# Designing a minibinder against the DNA/RNA-binding protein Alba

Target, Alba from a Candidatus Bathyarchaeota archaeon: MGSQLDTIKVGKKEVWAYVTACITSFNSGCKELTIRARGDAISKAVDVVNSLERSFLKKIDIKDIKISSDELEDGDKKIWKSAIEIRIAIS

Starting binder, 68 residues long: SSEEAEKELKALYKELEKALEELQKFFKKNSDALLNDDEDNEEIDKQLKKLFDRFMDVVEKVQEAEQQ

In silico complex, binder last:
Amino acid sequence: MGSQLDTIKVGKKEVWAYVTACITSFNSGCKELTIRARGDAISKAVDVVNSLERSFLKKIDIKDIKISSDELEDGDKKIWKSAIEIRIAIS
Amino acid sequence: SSEEAEKELKALYKELEKALEELQKFFKKNSDALLNDDEDNEEIDKQLKKLFDRFMDVVEKVQEAEQQ
Repeated sequence: MGSQLDTIKVGKKEVWAYVTACITSFNSGCKELTIRARGDAISKAVDVVNSLERSFLKKIDIKDIKISSDELEDGDKKIWKSAIEIRIAIS
Repeated sequence: SSEEAEKELKALYKELEKALEELQKFFKKNSDALLNDDEDNEEIDKQLKKLFDRFMDVVEKVQEAEQQ
């Protein structure tokens, strides 16, 4: 599963891949996941949570939503990207 | 009848378990290719979508049956 057990970083892949990752993690015993995304992937992160609620037979609880502005390096330049973290749990 | 509805729901739960098992097995086997933005494997992506859509079809059938 990626580099962190309880965190799903939403990037360029399709929504159903991230939804499947979440389902797999919850069914493997995780009780809580953090969905993380930046920039134009933020809309996709929300889509992942909404799709998960439709696909998972247990109720999904949104515990926390954090928004921020991350400083990143693009070659020699510094840029700022909007970021979101959505913390979800099964009940 | 209530007995026929219960039999149908039990069959749907078995179908759901099988669809979920196939989806999760495929995902676990291919998770790096499926989640790594630097990897692009059209065949693995298409297969995951097929298994995911099948799983979702069964989820919808279960939800409809449970509303009775």

The site centres on a target helix that presents Trp16, Ala17, Thr20, Ala21, Ile23 and Thr24. Nearby lie a loop holding Gly11, Lys12 and Lys13, and a patch around Ser55 and Leu57. The binder lays two helices across this surface, while the loop between them meets the target's loop. Every structure and outcome here is a computed prediction, untested by experiment.

Each trial modifies the running best, which is initially the starting design.

## Trial 1

What do the replacements L16I, K28L, L48M and K49V, spread over both binder helices, do together?

Result: Predicted affinity is lower, and the set is dropped. Binder positions 16, 28 and 49 keep their target partners, while Met48 stays on target Trp16 and trades Ala17 for Thr20. These modest shifts do not explain the decline.

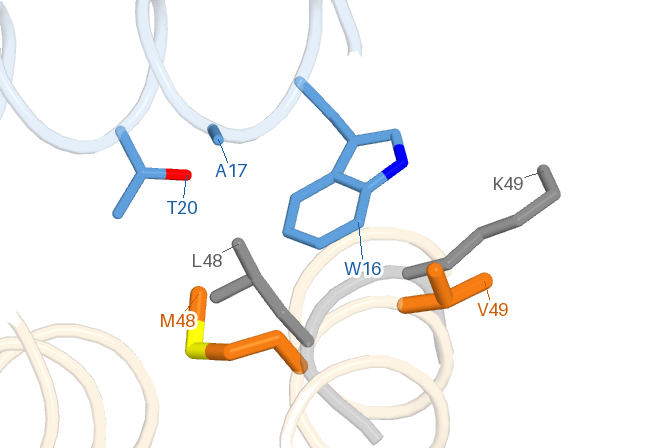
L48M and K49V beside target Trp16, Ala17 and Thr20, with old side chains gray, new ones orange and target residues blue. Throughout, dashed lines are the polar contacts of just the one model drawn; some don't hold up in repeat predictions, and the text doesn't count them.

## Trial 2

How does L35F, at the end of the binder's first helix, fare?

Result: The variant is predicted to bind far more weakly. Leu35 rests against target Tyr18 and Ala21, whereas Phe35 meets Lys13, Ala17 and Tyr18. Despite new polar contacts elsewhere, binder Ala33 and Asn36 lose their backbone hydrogen bonds to target Lys13, suggesting that the larger ring displaces the adjoining loop.

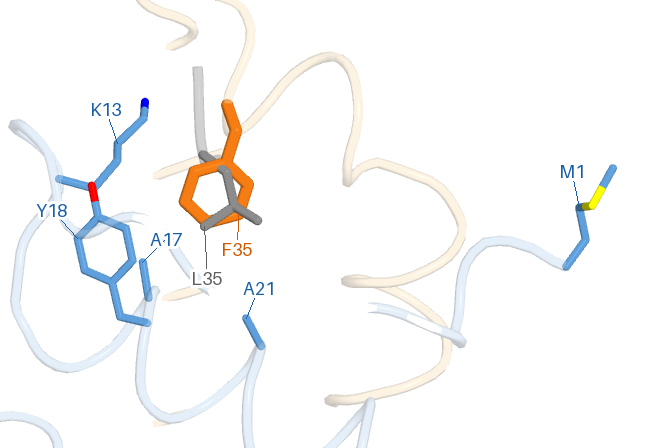
L35F with target Lys13, Ala17, Tyr18 and Ala21.

## Trial 3

What happens when D37Q puts a longer, uncharged side chain in the binder's loop?

Result: This is predicted to impair binding severely. Gln37 keeps aspartate's contacts with target Gly11 and Lys12 and adds hydrogen bonds, including to Tyr18, though binder Ala33 loses its bond to target Lys13. Removing a negative charge beside the target's lysines may cost more than the new bonds return.

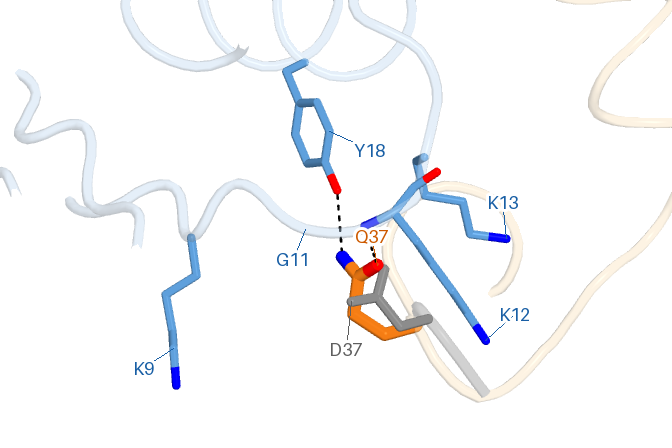
D37Q near target Gly11, Lys12, Lys13 and Tyr18.

## Trial 4

What follows from combining L23D, S31Q, D37N and L48I?

Result: By the model, the design is much less likely to bind. Asp23 only grazes target Thr20, Gln31 hardly reaches target Leu5, and Ile48 loses target Ala17. Asn37 leaves target Lys12 and hydrogen-bonds to Lys9 and Tyr18. Placing a charge in a largely nonpolar contact and removing one from the loop are both plausible causes, but neither is isolated.

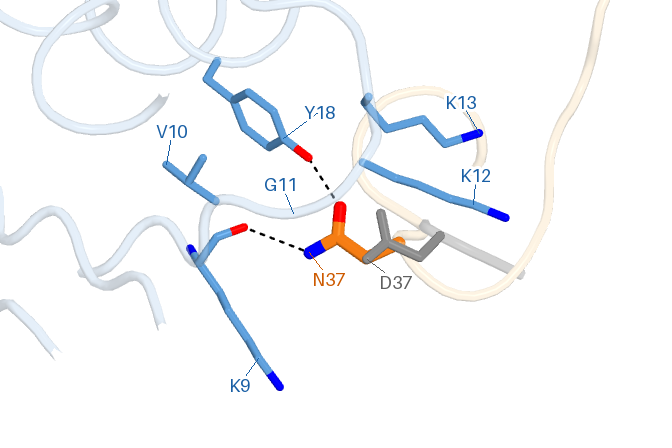
D37N with target Lys9, Gly11, Lys12 and Tyr18.

## Trial 5

How does the interface respond to L34Y, late in the first helix?

Result: Predicted affinity is far lower. Tyr34 presses against target Lys13 and Ala17, which leucine merely brushes. However, binder Ala33 and Asn36 lose their backbone bonds to Lys13, and binder Leu35 leaves target Ala21. The ring seems to gain its contacts at its neighbours' expense.

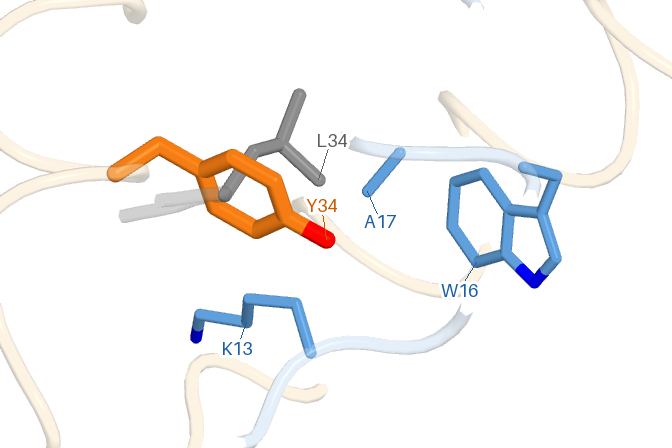
L34Y beside target Lys13, Trp16 and Ala17.

## Trial 6

What do L23Y, Q24V, F27M and F55T, all facing the central target helix, do as a group?

Result: They are predicted to be strongly deleterious. The original side chains cover target Thr20, Ala21, Ile23, Thr24 and Asn27. The variant cannot be placed reliably on the target, so its contacts are unknown and no single replacement can be blamed.

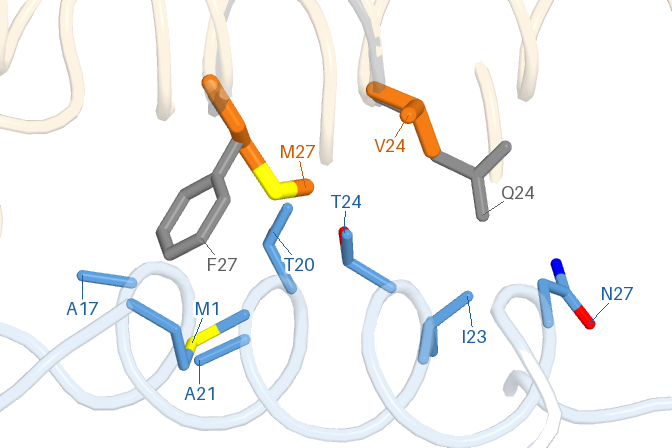
F27M and Q24V, with the variant laid onto the earlier design's pose, near target Thr20, Ala21, Thr24 and Asn27.

## Trial 7

What if F27H alone exchanges one ring for another?

Result: The design is far less likely to bind, by the model. Binder Phe27 lies over target Thr20, Ala21 and Thr24, and with histidine no dependable arrangement emerges. The methyl groups of these small residues probably form a shelf that suits a broad nonpolar ring better than a smaller, polar one.

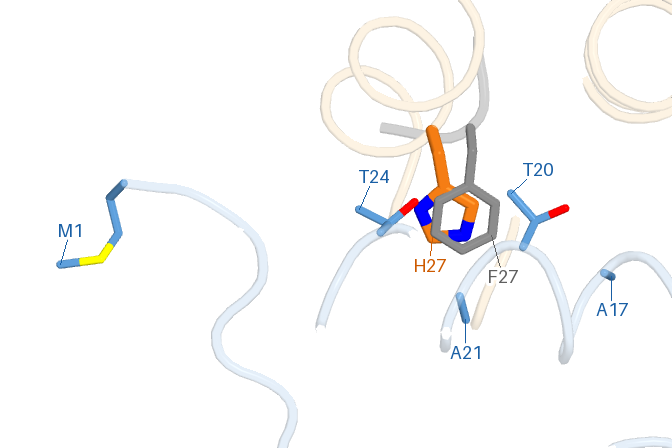
F27H with target Thr20, Ala21 and Thr24.

## Trial 8

How does F52M, in the binder's second helix, affect things?

Result: Much weaker binding is predicted. Phe52 contacts target Trp16 and Val19; methionine keeps Trp16 but shifts from Val19 to Thr20. Binder Asn36 also loses its backbone bond to target Lys13. A flexible chain likely cannot reproduce the flat surface that phenylalanine offers the tryptophan.

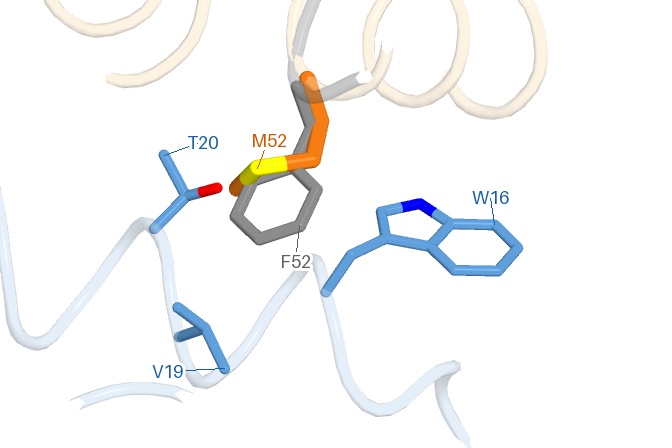
F52M beside target Trp16, Val19 and Thr20.

## Trial 9

What does V58I change by adding a carbon to a second-helix side chain?

Result: The replacement is predicted to be neutral and is not kept. Neither valine nor isoleucine makes lasting contact with the target here, which fits the lack of effect.

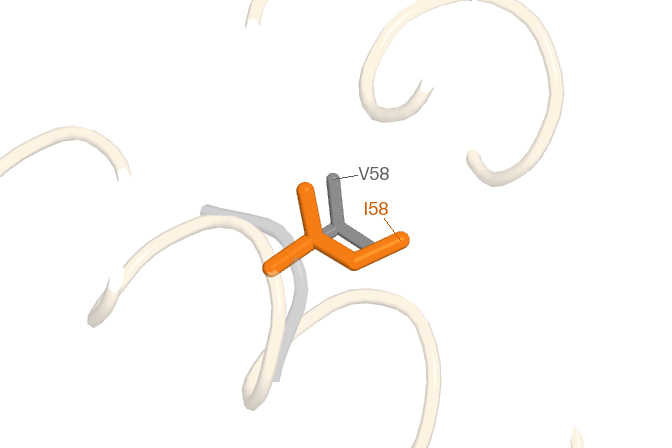
V58I, with no target residue close enough to be drawn.

## Trial 10

What comes of placing tryptophan in the binder's loop with D37W?

Result: Predicted affinity falls sharply. Asp37 fits against target Gly11 and Lys12 and hydrogen-bonds to the Lys12 backbone, while the variant has no trustworthy docked position. Bulk may contribute, but loss of the negative charge is what this shares with the glutamine and asparagine variants.

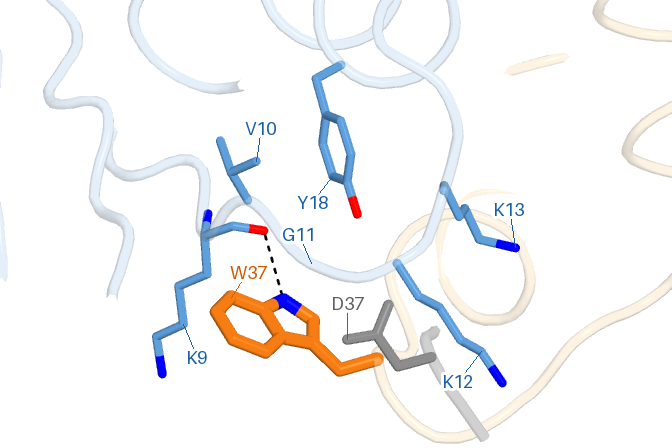
D37W near target Gly11, Lys12, Lys13 and Tyr18.

## Trial 11

How does L23F, a swap between hydrophobic residues in the first helix, turn out?

Result: It is predicted to impair binding greatly. Leu23 sits against target Thr20, and with phenylalanine the placement of the binder becomes uncertain. The space may be too tight for a ring, though there are no new contacts to confirm this.

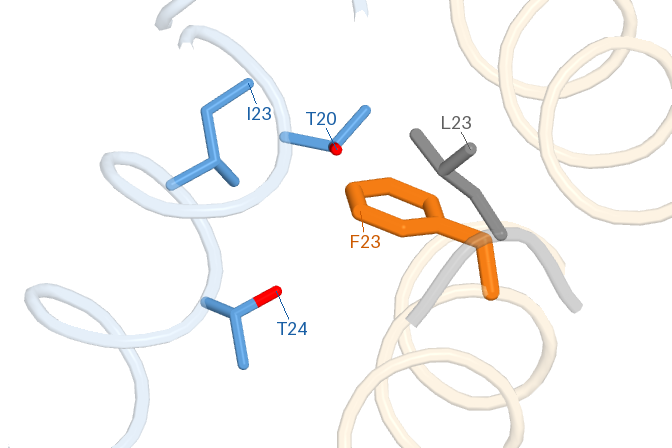
L23F with target Thr20, Ile23 and Thr24.

## Trial 12

What is the joint effect of E3A, K10R, E22A and Q24T along the first helix?

Result: Predicted affinity is about the same, so the starting design remains the running best. Positions 3, 10 and 22 do not engage the target. Binder Thr24 still touches target Thr24 but lacks glutamine's hydrogen bond to target Asn27, which binder Leu20 now contacts. That bond appears dispensable, or is compensated elsewhere.

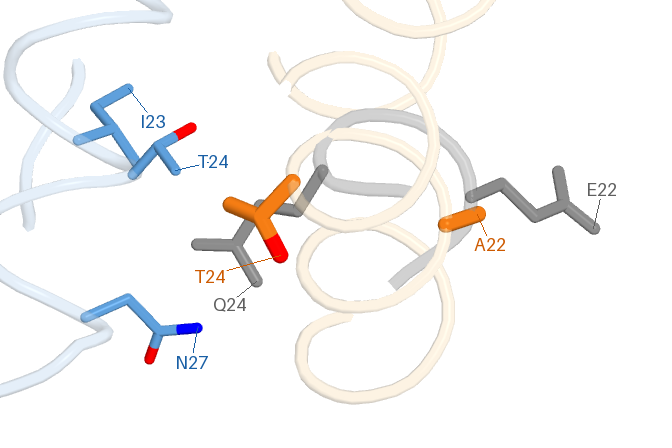
Q24T and E22A with target Ile23, Thr24 and Asn27.

## Trial 13

What does Q24V do on its own?

Result: The design is predicted to bind more tightly and becomes the running best. Val24 gives up the hydrogen bond to target Asn27 yet stays against both that residue and target Thr24, and binder Leu48 gains contact with target Thr20. A compact, branched side chain apparently fits better than a long amide. This replacement is also part of trial 6, which shows how a group can mask one member's effect.

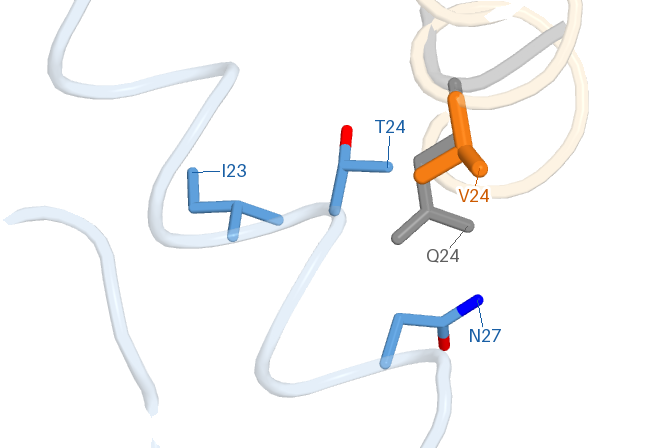
Q24V beside target Ile23, Thr24 and Asn27.

## Trial 14

Starting from the Val24 design, what do V24T, L48Q, F55Y and Q63K bring?

Result: The combination is predicted to improve binding, and all four replacements enter the running best. Where Phe55 only skims target Ile23 and Ser55 in the Val24 design, Tyr55 settles against both and hydrogen-bonds to the Ser55 backbone. Lys63 keeps glutamine's contact with target Leu57 and adds a bond to the backbone of target Arg54.

Binder Thr24 retains valine's partners, and Gln48 holds target Trp16 and Thr20 while releasing Ala17. The new bonds to the target backbone are a plausible source of the gain, but no replacement is tested alone.

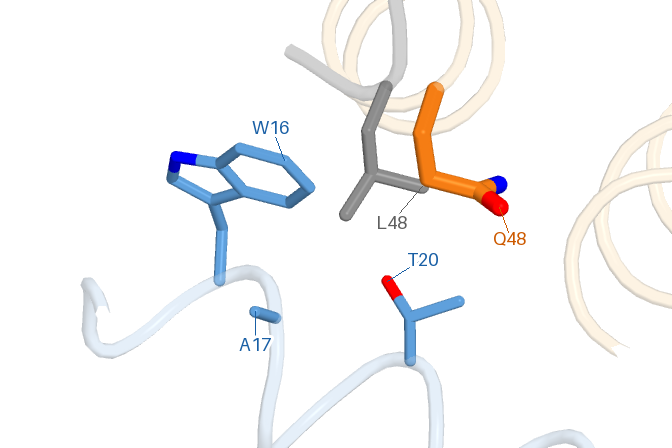
L48Q with target Trp16, Ala17 and Thr20.

## Trial 15

How does this running best respond to F27M, K28N, Y55Q and M56Q?

Result: Binding is predicted to weaken, and the set is discarded. Met27 keeps phenylalanine's partners, but Asn28 loses lysine's contact with target Thr24 and its hydrogen bond to target Ser28. Gln55 leaves target Ser55 and scarcely reaches Ile23. Gln56 forms hydrogen bonds to Ser55, seemingly too little to offset the losses.

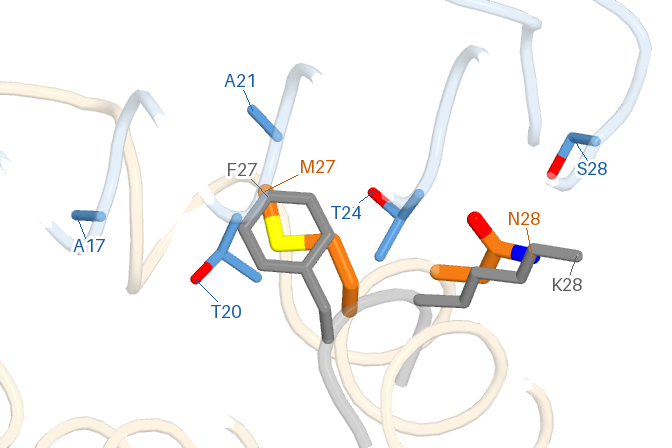
F27M and K28N near target Thr20, Ala21, Thr24 and Ser28.

## Trial 16

What happens when K7A, T24V, Q48L and V59I make the binder more hydrophobic?

Result: The set is predicted to be neutral, leaving the running best unchanged. Ala7 stays clear of the target and Val24 keeps threonine's partners. Leu48 regains target Ala17, and Ile59 extends to target Phe56 and Leu57. Binder Leu20, Leu23 and Leu34 lose contacts, however, so gains and losses may cancel.

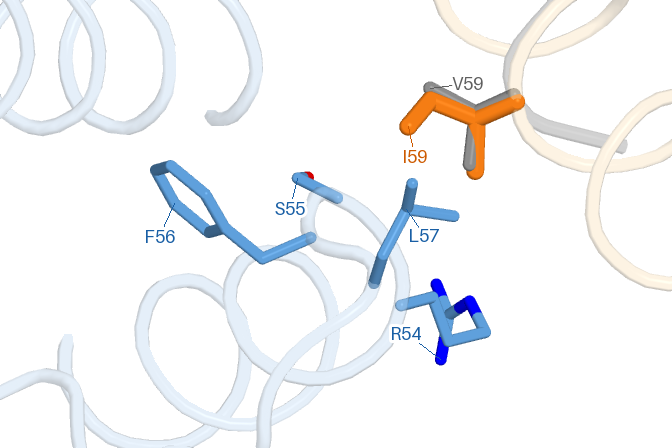
V59I beside target Arg54, Ser55, Phe56 and Leu57.

## The overall best design

The best design comes from trial 14 and is predicted to bind far more tightly than the start, with a confidently modelled interface. Relative to the start, it carries Q24T, L48Q, F55Y and Q63K.

Final sequence: SSEEAEKELKALYKELEKALEELTKFFKKNSDALLNDDEDNEEIDKQQKKLFDRYMDVVEKVKEAEQQ

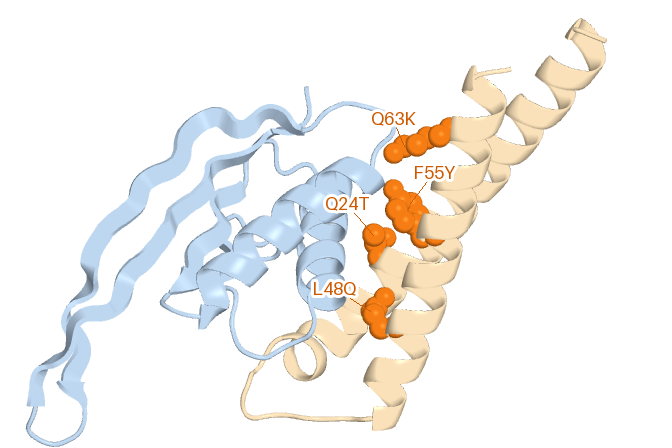
The whole final complex, with the target pale blue, the binder pale orange and side chains that differ from the start as orange spheres.

## What this target wants from a binder

The predictions favor a closely fitted hydrophobic centre: binder Leu23 against target Thr20 and Ile23, binder Phe27 over target Thr20, Ala21 and Thr24, and binder Phe52 against target Trp16 and Val19. In and beside the binder's loop, they favor a short, acidic Asp37 and leucines at 34 and 35, with the backbone positioned to hydrogen-bond to target Lys13.

There is more freedom elsewhere. Binder position 24 suits a small branched residue, valine or threonine, and 48 accepts leucine or glutamine beside target Trp16. Binder Tyr55 and Lys63, which combine surface contact with hydrogen bonds to the target backbone, are favored as part of a group.

The predictions argue against aromatic rings at binder positions 23, 34 and 35, against giving up phenylalanine at 27 or 52, and against removing the charge at 37, even when the replacement makes new contacts of its own.